# Variants of a minibinder against a Listeria N-acetyltransferase

The starting design is a 94-residue minibinder that rests its second helix against a helical face of a Listeria N-acetyltransferase, while its N-terminal loop reaches toward the target's strands. All structures here are computer models, and every effect on binding is predicted from them rather than measured.

Target, possibly one domain of the protein: MVSIQKLTKDNFHETAKLEVHPHQKTFVAENWYSIIEASFEETYHSLVIYADNMPVGYAMYGMDTDDGEFWLVRFMTGKEHQGKGYGGDALEQIIEIVKNLPEKPARLRLSYEPDNTVAEKFYAKYGFEKTGEIIDGEAVADLWFKR

Starting design: MRRRFQFTLADLGAIAESAVDGLEEDPDPSEEDAYLAVSAAIAFFKRLLAEEEARGRPNPRQEARFREAARRLSALLREHGLDEALELFEEQTR

Folding the sequences together gives this model.
């Protein structure tokens, strides 16, 4: 059973050391880097993806103070835990978390390298649609929340 | 994914050194502060290795910088009995 928790001192060790496969590293920042990045942004939230009682992934979402939009900034499952449906279940739960925030954002945004076709197909399955924008060399996709 | 800060190798080194300085100045550092310092040092280490691999050669200046930061961090973690953070740091930088 997949659940989402905040990053805490109690789950930090097992979460921060999770790595994607070597061929995926060009698309995903190290969790150590992402944790440092979040430490400089009070609007960014580090999350741990659990399968039962075991950390299997890391995610980060937040409001970008430059544009006022909510972004899924990081999303990964550890290489030993991929291909088990954990990513999809986690993404659905994170989408619901963002949708129900007090700020009531109109959309959730993300980006990925244009040649990362696996990420493109994965996010499209959950309703993200490419906007045609390229930001810092990455393709942008949006999930608009229903009204 | 969007990179908010676009940290360079040198930036990560400075962040690691600053975090270690903070631990050194704190007479009773929290586990949270220890984990942040460890994260910064590991991020610096992993970026250094990745850039050396891409260049095909060592970066002696940044290696020396990392070695000194790592020595200071390990000593501080041991001094304050922060054994879990120390174990994590040693595991990830071997």
């Amino acid at each position: 059973m997949v659940s989402i928790q905040k990053l805490t001192k109690d789950n930090f060790h097992e979460t921060a050391k999770l790595e994607v496969h070597p061929h995926q590293k060009t698309f995903v920042a190290e969790n150590w880097y992402s944790i440092i990045e979040a430490s400089f942004e009070e609007t960014y939230h580090s999350l741990v993806i659990y399968a039962d009682n075991m950390p299997v992934g890391y995610a980060m979402y937040g409001m970008d103070t430059d544009d006022g939009e909510f972004w899924l900034v990081r999303f990964m499952t550890g290489k030993e835990h991929q291909g088990k449906g954990y990513g999809g279940d986690a993404l659905e739960q994170i989408i619901e978390i963002v949708k129900n925030l007090p700020e009531k954002p109109a959309r959730l945004r993300l980006s990925y390298e244009p040649d990362n076709t696996v990420a493109e197909k994965f996010y499209a399955k959950y309703g993200f649609e490419k906007t045609g924008e390229i930001i810092d060399g990455e393709a942008v996709a949006d999930l608009w929340f229903k009204r | 994914m969007r990179r908010r800060f676009q940290f360079t190798l040198a930036d990560l080194g400075a962040i690691a050194e600053s975090a270690v300085d903070g631990l050194e100045e704190d007479p009773d550092p929290s586990e949270e502060d220890a984990y942040l310092a460890v994260s910064a040092a590991i991020a610096f280490f992993k970026r250094l290795l990745a850039e050396e691999e891409a260049r095909g050669r060592p970066n002696p200046r940044q290696e020396a910088r990392f070695r000194e930061a790592a020595r200071r961090l390990s000593a501080l973690l041991r001094e304050h009995g922060l054994d879990e953070a120390l174990e994590l740091f040693e595991e990830q930088t071997r």

In the binder's loop, Met1 lies against the target's Val73 and Arg74, and Arg2 pairs with its Asp64 and Asp67. Binder residues Phe5, Phe7, Leu12 and Ile15 cover a patch around the target's Tyr33 and Phe40. On helix 2, Ala40 meets the target's Ile36, while Ile42, Ala43 and Lys46 gather around its Trp32. Helix 4 adds contacts with the target's Phe12, His13, Lys17 and Trp32. This design is the first template, and any variant that ranks above the template replaces it.

## M1Q

M1Q is predicted to strengthen binding. Methionine lies against the target's Leu72, Val73, Arg74 and Leu110. Glutamine instead contacts the target's Val28 and Arg74 and hydrogen bonds to the backbone of its Arg74 and Phe75. New backbone bonds also tie the loop to the target's Ser111 and Val73. The amide probably satisfies polar groups that methionine can only cover. This variant becomes the template.

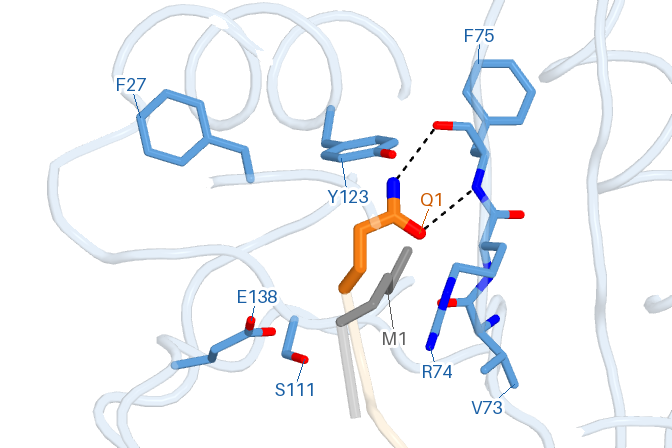
M1Q, with the old side chain in gray, the new one in orange, and target residues including Arg74, Phe75 and Ser111 in blue. Throughout, dashed lines are the polar contacts of just the one model drawn; the text counts only contacts that most of the models share.

## A40I

A40I is predicted to weaken binding sharply. Ala40 sits against the target's Ile36, and with isoleucine there the binder has no reliable placement. The helices may approach too closely for a branched side chain, so alanine stays.

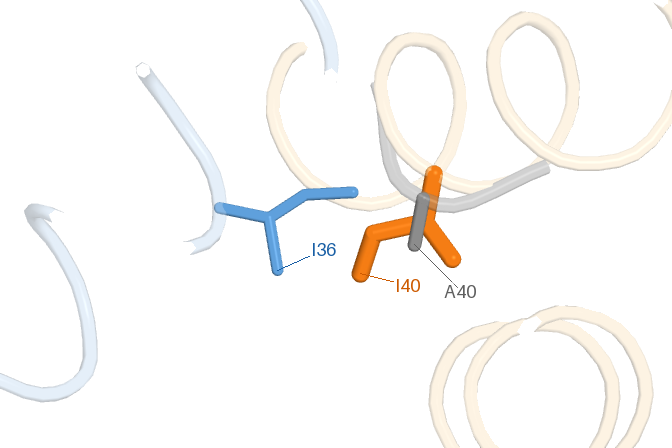
A40I beside the target's Ile36.

## E91M

Predicted binding weakens with E91M. Glu91 only grazes the target's His13 and Lys17 in this template, but methionine holds no lasting contact at all. Even a loose attraction to the lysine seems useful, and glutamate is kept.

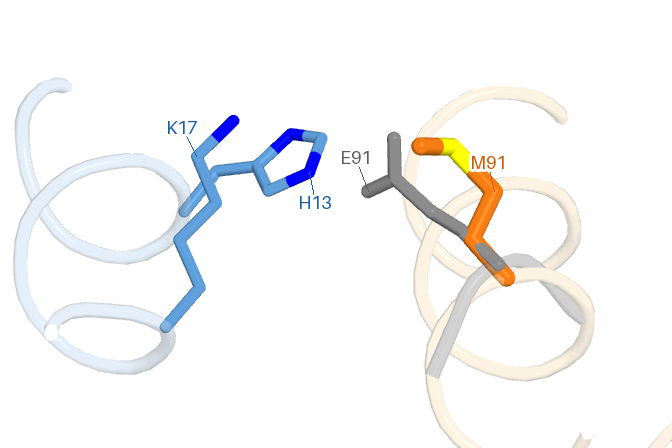
E91M with the target's His13 and Lys17.

## R4N + E84N

Together, R4N + E84N are predicted to weaken binding greatly. Arg4 forms salt bridges with the target's Glu41 and Asp66 and a hydrogen bond with its Thr65, whereas Glu84 merely brushes its His13. The variant cannot be positioned with confidence and is dropped. Losing a positive charge at an acidic patch is the likelier cause, though neither mutation is tested alone.

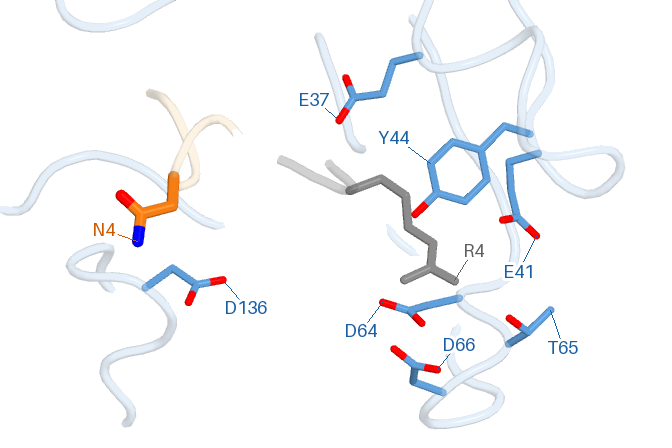
R4N, laid onto the template's pose, near the target's Glu41, Thr65 and Asp66.

## L49R

L49R is predicted to leave binding about the same. Neither leucine nor arginine makes a persistent contact with the target from this helix 2 position, which fits the neutral result. The template keeps leucine.

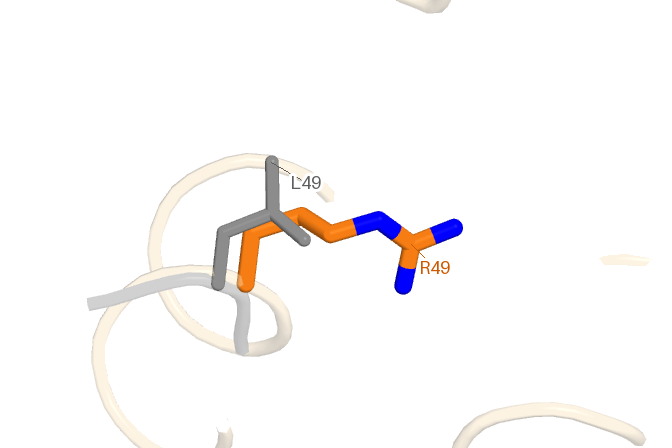
L49R, with no target residue near enough to draw.

## S39R

A large predicted weakening follows S39R. The binder's Ser39 nestles against the target's Ile36, and arginine leaves the bound arrangement uncertain. As at binder position 40, there appears to be room only for a small side chain. Serine remains.

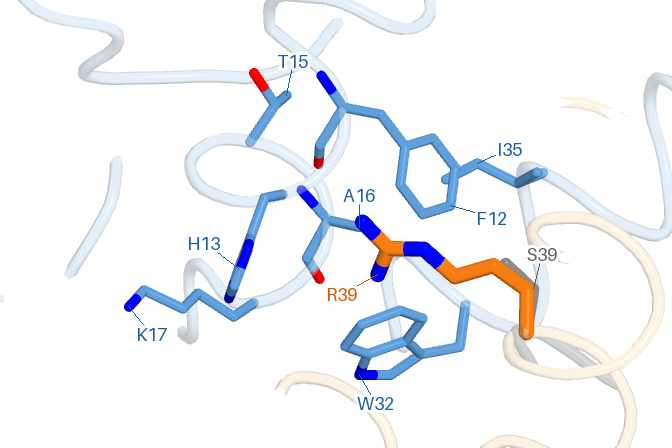
S39R, superimposed on the template's pose, with the target's Phe12, Trp32 and Ile35.

## R3P

R3P is predicted to weaken binding. It removes a positive charge close to the target's Arg74, but proline only skims that residue and the target's Glu37. Its neighbours also suffer: Arg2 loses its backbone bond to the target's Val73, and Arg4 lets go of the target's Thr65 and Asp66. Proline's ring may restrict the loop to a less suitable shape. The mutation is set aside.

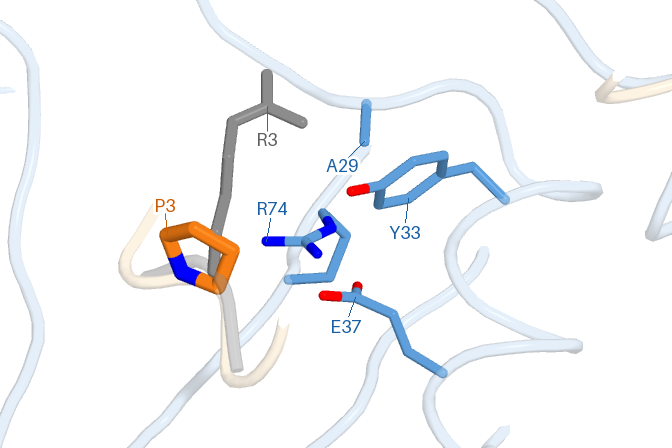
R3P near the target's Tyr33, Glu37 and Arg74.

## A19K + I42V

The pair A19K + I42V is predicted to strengthen binding. Ala19 has no steady partner, and lysine just reaches the target's Ser39. The smaller Val42 keeps isoleucine's contact with the target's Trp32. Elsewhere, Gln1 trades its hydrogen bond to the target's Phe75 for one to its Arg74, and the binder's Arg3 no longer sits close to that like charge. These modest shifts do not clearly explain the gain or assign it to either mutation. Both join M1Q in the template.

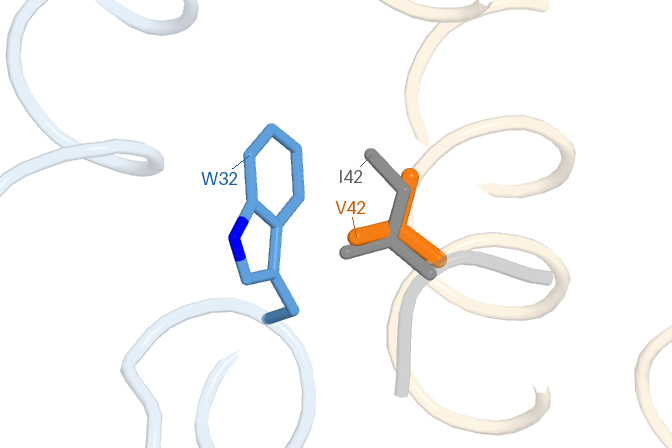
I42V beside the target's Trp32.

## L36I

With L36I, binding is predicted to weaken. The binder's Leu36 lightly touches the target's Ile35, Ile36 and Ser39, while isoleucine settles against the serine alone. Branching nearer the backbone may suit this helical position less well, though the contacts give no firm explanation. Leucine stays.

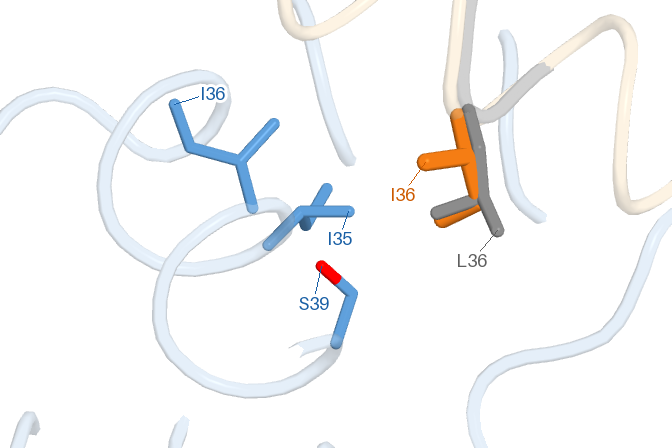
Binder mutation L36I with the target's Ile35, Ile36 and Ser39.

## K46W

K46W is predicted to weaken binding substantially. Lysine lays its hydrocarbon stem against the target's Trp32 and pairs its charged tip with the target's Glu19. Tryptophan gives up both for a contact with the target's Glu30, and Gln1 also loses its hydrogen bond to the target's Arg74. Aromatic bulk seems a poor substitute for this mix of packing and charge, so lysine is retained.

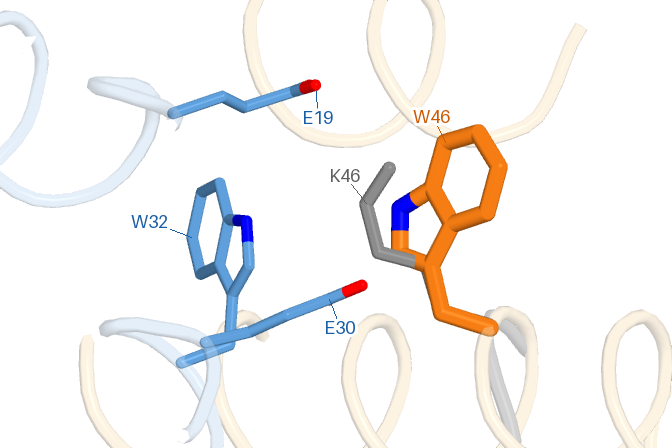
K46W among the target's Glu19, Glu30 and Trp32.

## R2A + A40L

Predicted binding is far weaker for R2A + A40L. Arg2 bridges to the target's Asp64 and lies against its Trp71 and Val73, roles that alanine is too short to fill. Leucine adds bulk where Ala40 meets the target's Ile36, echoing A40I. No dependable bound model emerges, and either mutation could be responsible. Neither is kept.

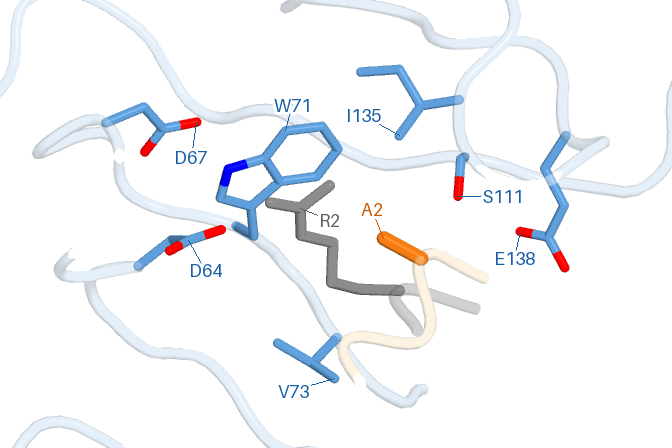
R2A with the target's Asp64, Trp71 and Val73.

## F7L + E84Q

F7L + E84Q is predicted to weaken binding by a wide margin. Phe7 spans the target's Tyr33 and Phe40, but leucine reaches only the tyrosine and loses the backbone hydrogen bond to it. Gln84 gives up glutamate's contact with the target's His13, and the binder's Phe5 and Ile15 also lose interactions. An aromatic ring may brace this region, although the two mutations' effects cannot be separated. The template stands.

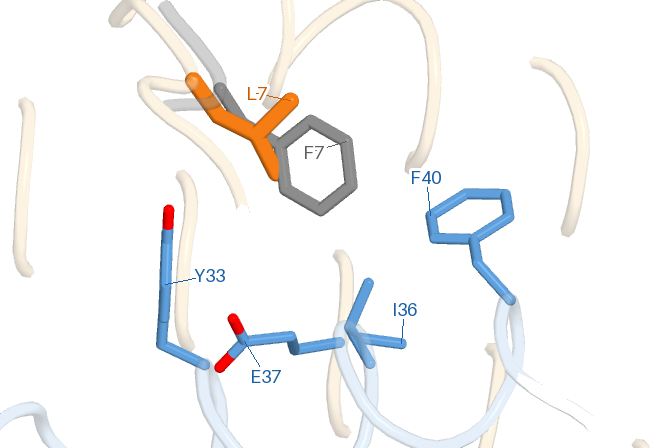
F7L beside the target's Tyr33 and Phe40.

## R4F + L36F

Combining R4F + L36F is predicted to weaken binding severely. Phe4 nestles among the target's Tyr44, Asp64, Trp71 and Val73, but forfeits arginine's salt bridges to the target's Glu41, Asp64 and Asp66. Phe36 presses more fully than leucine on the target's Ile35 and Ser39. The added packing may fail to repay the lost charge pairing, or Phe36 may itself fit poorly. Both are discarded.

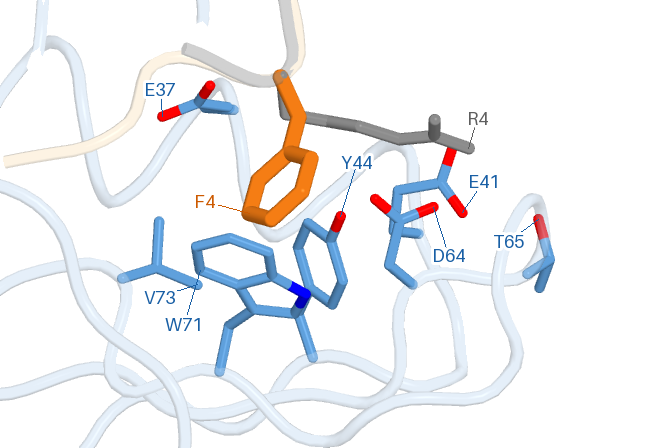
R4F among the target's Glu41, Tyr44, Asp64 and Trp71.

## F7L + I15F

For F7L + I15F, the prediction is much weaker binding. In the template, Phe7 and Ile15 share the target's Phe40, and Ile15 also meets its Ile36. Moving the ring from position 7 to 15 leaves the binder without a convincing placement, so the variant is not adopted. Both F7L variants fare badly, which casts suspicion on that mutation without isolating it.

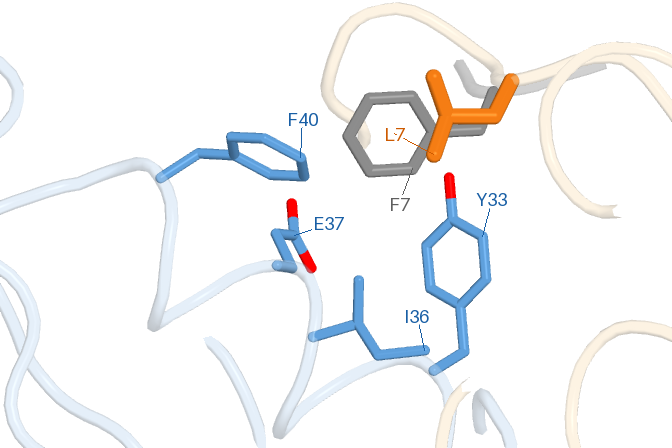
F7L with the target's Tyr33, Ile36, Glu37 and Phe40.

## A43Q

A43Q is predicted to weaken binding dramatically. Alanine's methyl group rests on the target's Trp32, and with glutamine the complex is no longer confidently modelled. A longer, polar side chain probably crowds this close fit. Alanine is kept.

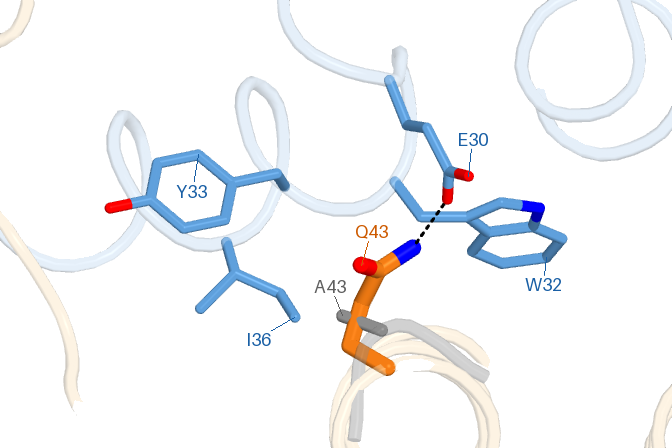
A43Q near the target's Glu30, Trp32 and Tyr33.

## R3D

R3D is predicted to strengthen binding. Arg3 makes only glancing contact with the target's Glu113 and Asp136, whereas aspartate lies against its Tyr33 and hydrogen bonds to it. Arg4 also gains packing against the target's Asp64. These gains apparently outweigh the nearby negative charge of the target's Glu37 and the loss of backbone hydrogen bonds from the binder's Phe5. R3D enters the template.

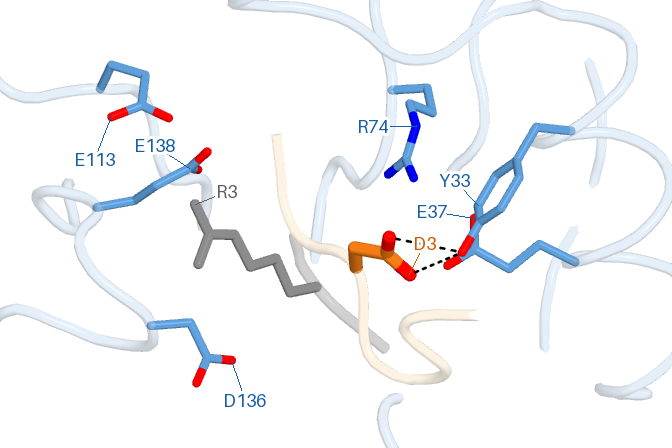
R3D with the target's Tyr33, Glu37 and Arg74.

## V38L + E91R

Binding is predicted to weaken with V38L + E91R. Val38 grazes the target's Trp32, and leucine contacts its Phe12 instead. Arg91 loses glutamate's salt bridge to the target's Lys17 and finds no replacement. The charge reversal is a plausible cause, consistent with E91M, but V38L may contribute. Neither is carried forward.

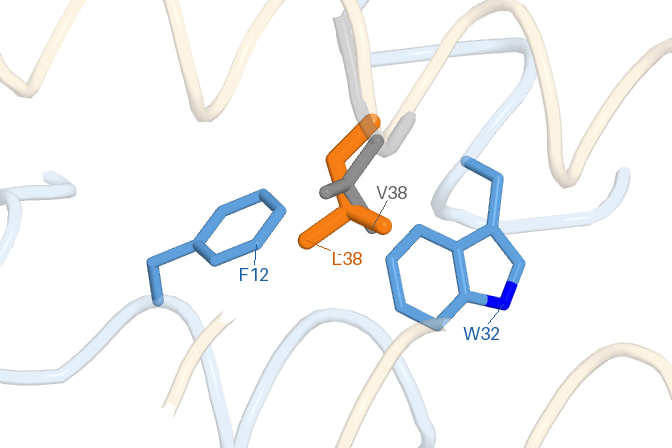
V38L with the target's Phe12 and Trp32.

## F5M + L36F

F5M + L36F is predicted to weaken binding greatly. Methionine keeps Phe5's contacts with the target's Glu37 and Glu41 but loses its Phe40. Phe36 again leans on the target's Ile35 and Ser39, and Gln6 gains a hydrogen bond to its Asp136. Lost aromatic packing may matter, but L36F appears in both this and another much poorer variant, so the cause is unresolved. The template is unchanged.

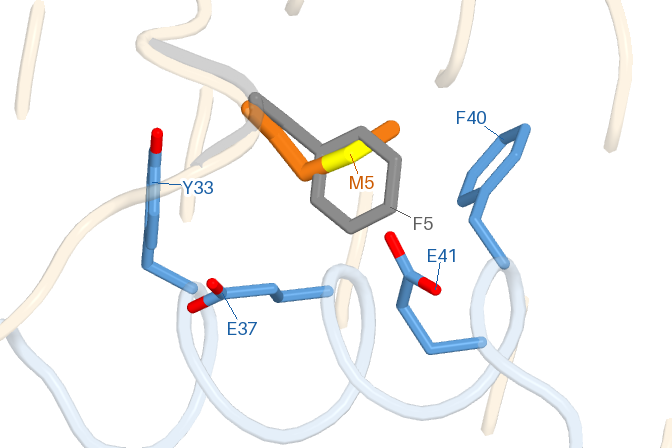
F5M beside the target's Glu37, Phe40 and Glu41.

## M1Q + R3D + A19K + I42V

The best-ranked design carries M1Q + R3D + A19K + I42V. It is predicted to bind far more strongly than the starting design, with a confidently modelled interface.

Final sequence: QRDRFQFTLADLGAIAESKVDGLEEDPDPSEEDAYLAVSAAVAFFKRLLAEEEARGRPNPRQEARFREAARRLSALLREHGLDEALELFEEQTR

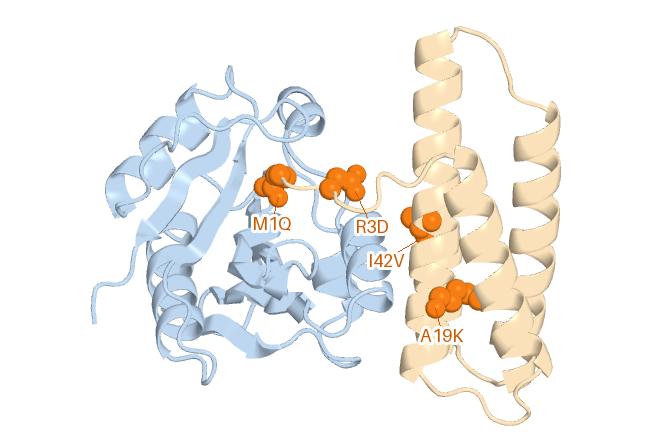
The final complex, with the target in pale blue, the binder in pale orange, and side chains that differ from the start as orange spheres.

## What this target wants from a binder

In the binder's N-terminal loop, the predictions favor polar side chains matched to specific partners: Gln1 for the target's backbone around Phe75, Asp3 for its Tyr33, and probably Arg2 and Arg4 for its acidic patch of Glu41, Asp64 and Asp66. Aromatic Phe5 and Phe7, supported by Ile15, appear to suit the surface around the target's Phe40. The evidence for these arginines and hydrophobic residues comes only from paired mutations.

Along helix 2, the predictions favor small residues at 39, 40 and 43, facing the target's Ile36 and Trp32, and leucine at 36. Val42 is favored together with Lys19 on helix 1. Charges fare best when complementary, with Lys46 opposite the target's Glu19 and Glu91 opposite its Lys17. The changes to avoid are bulk on the close-fitting helical face, proline at binder position 3, and the exchange of a salt bridge for hydrophobic contact.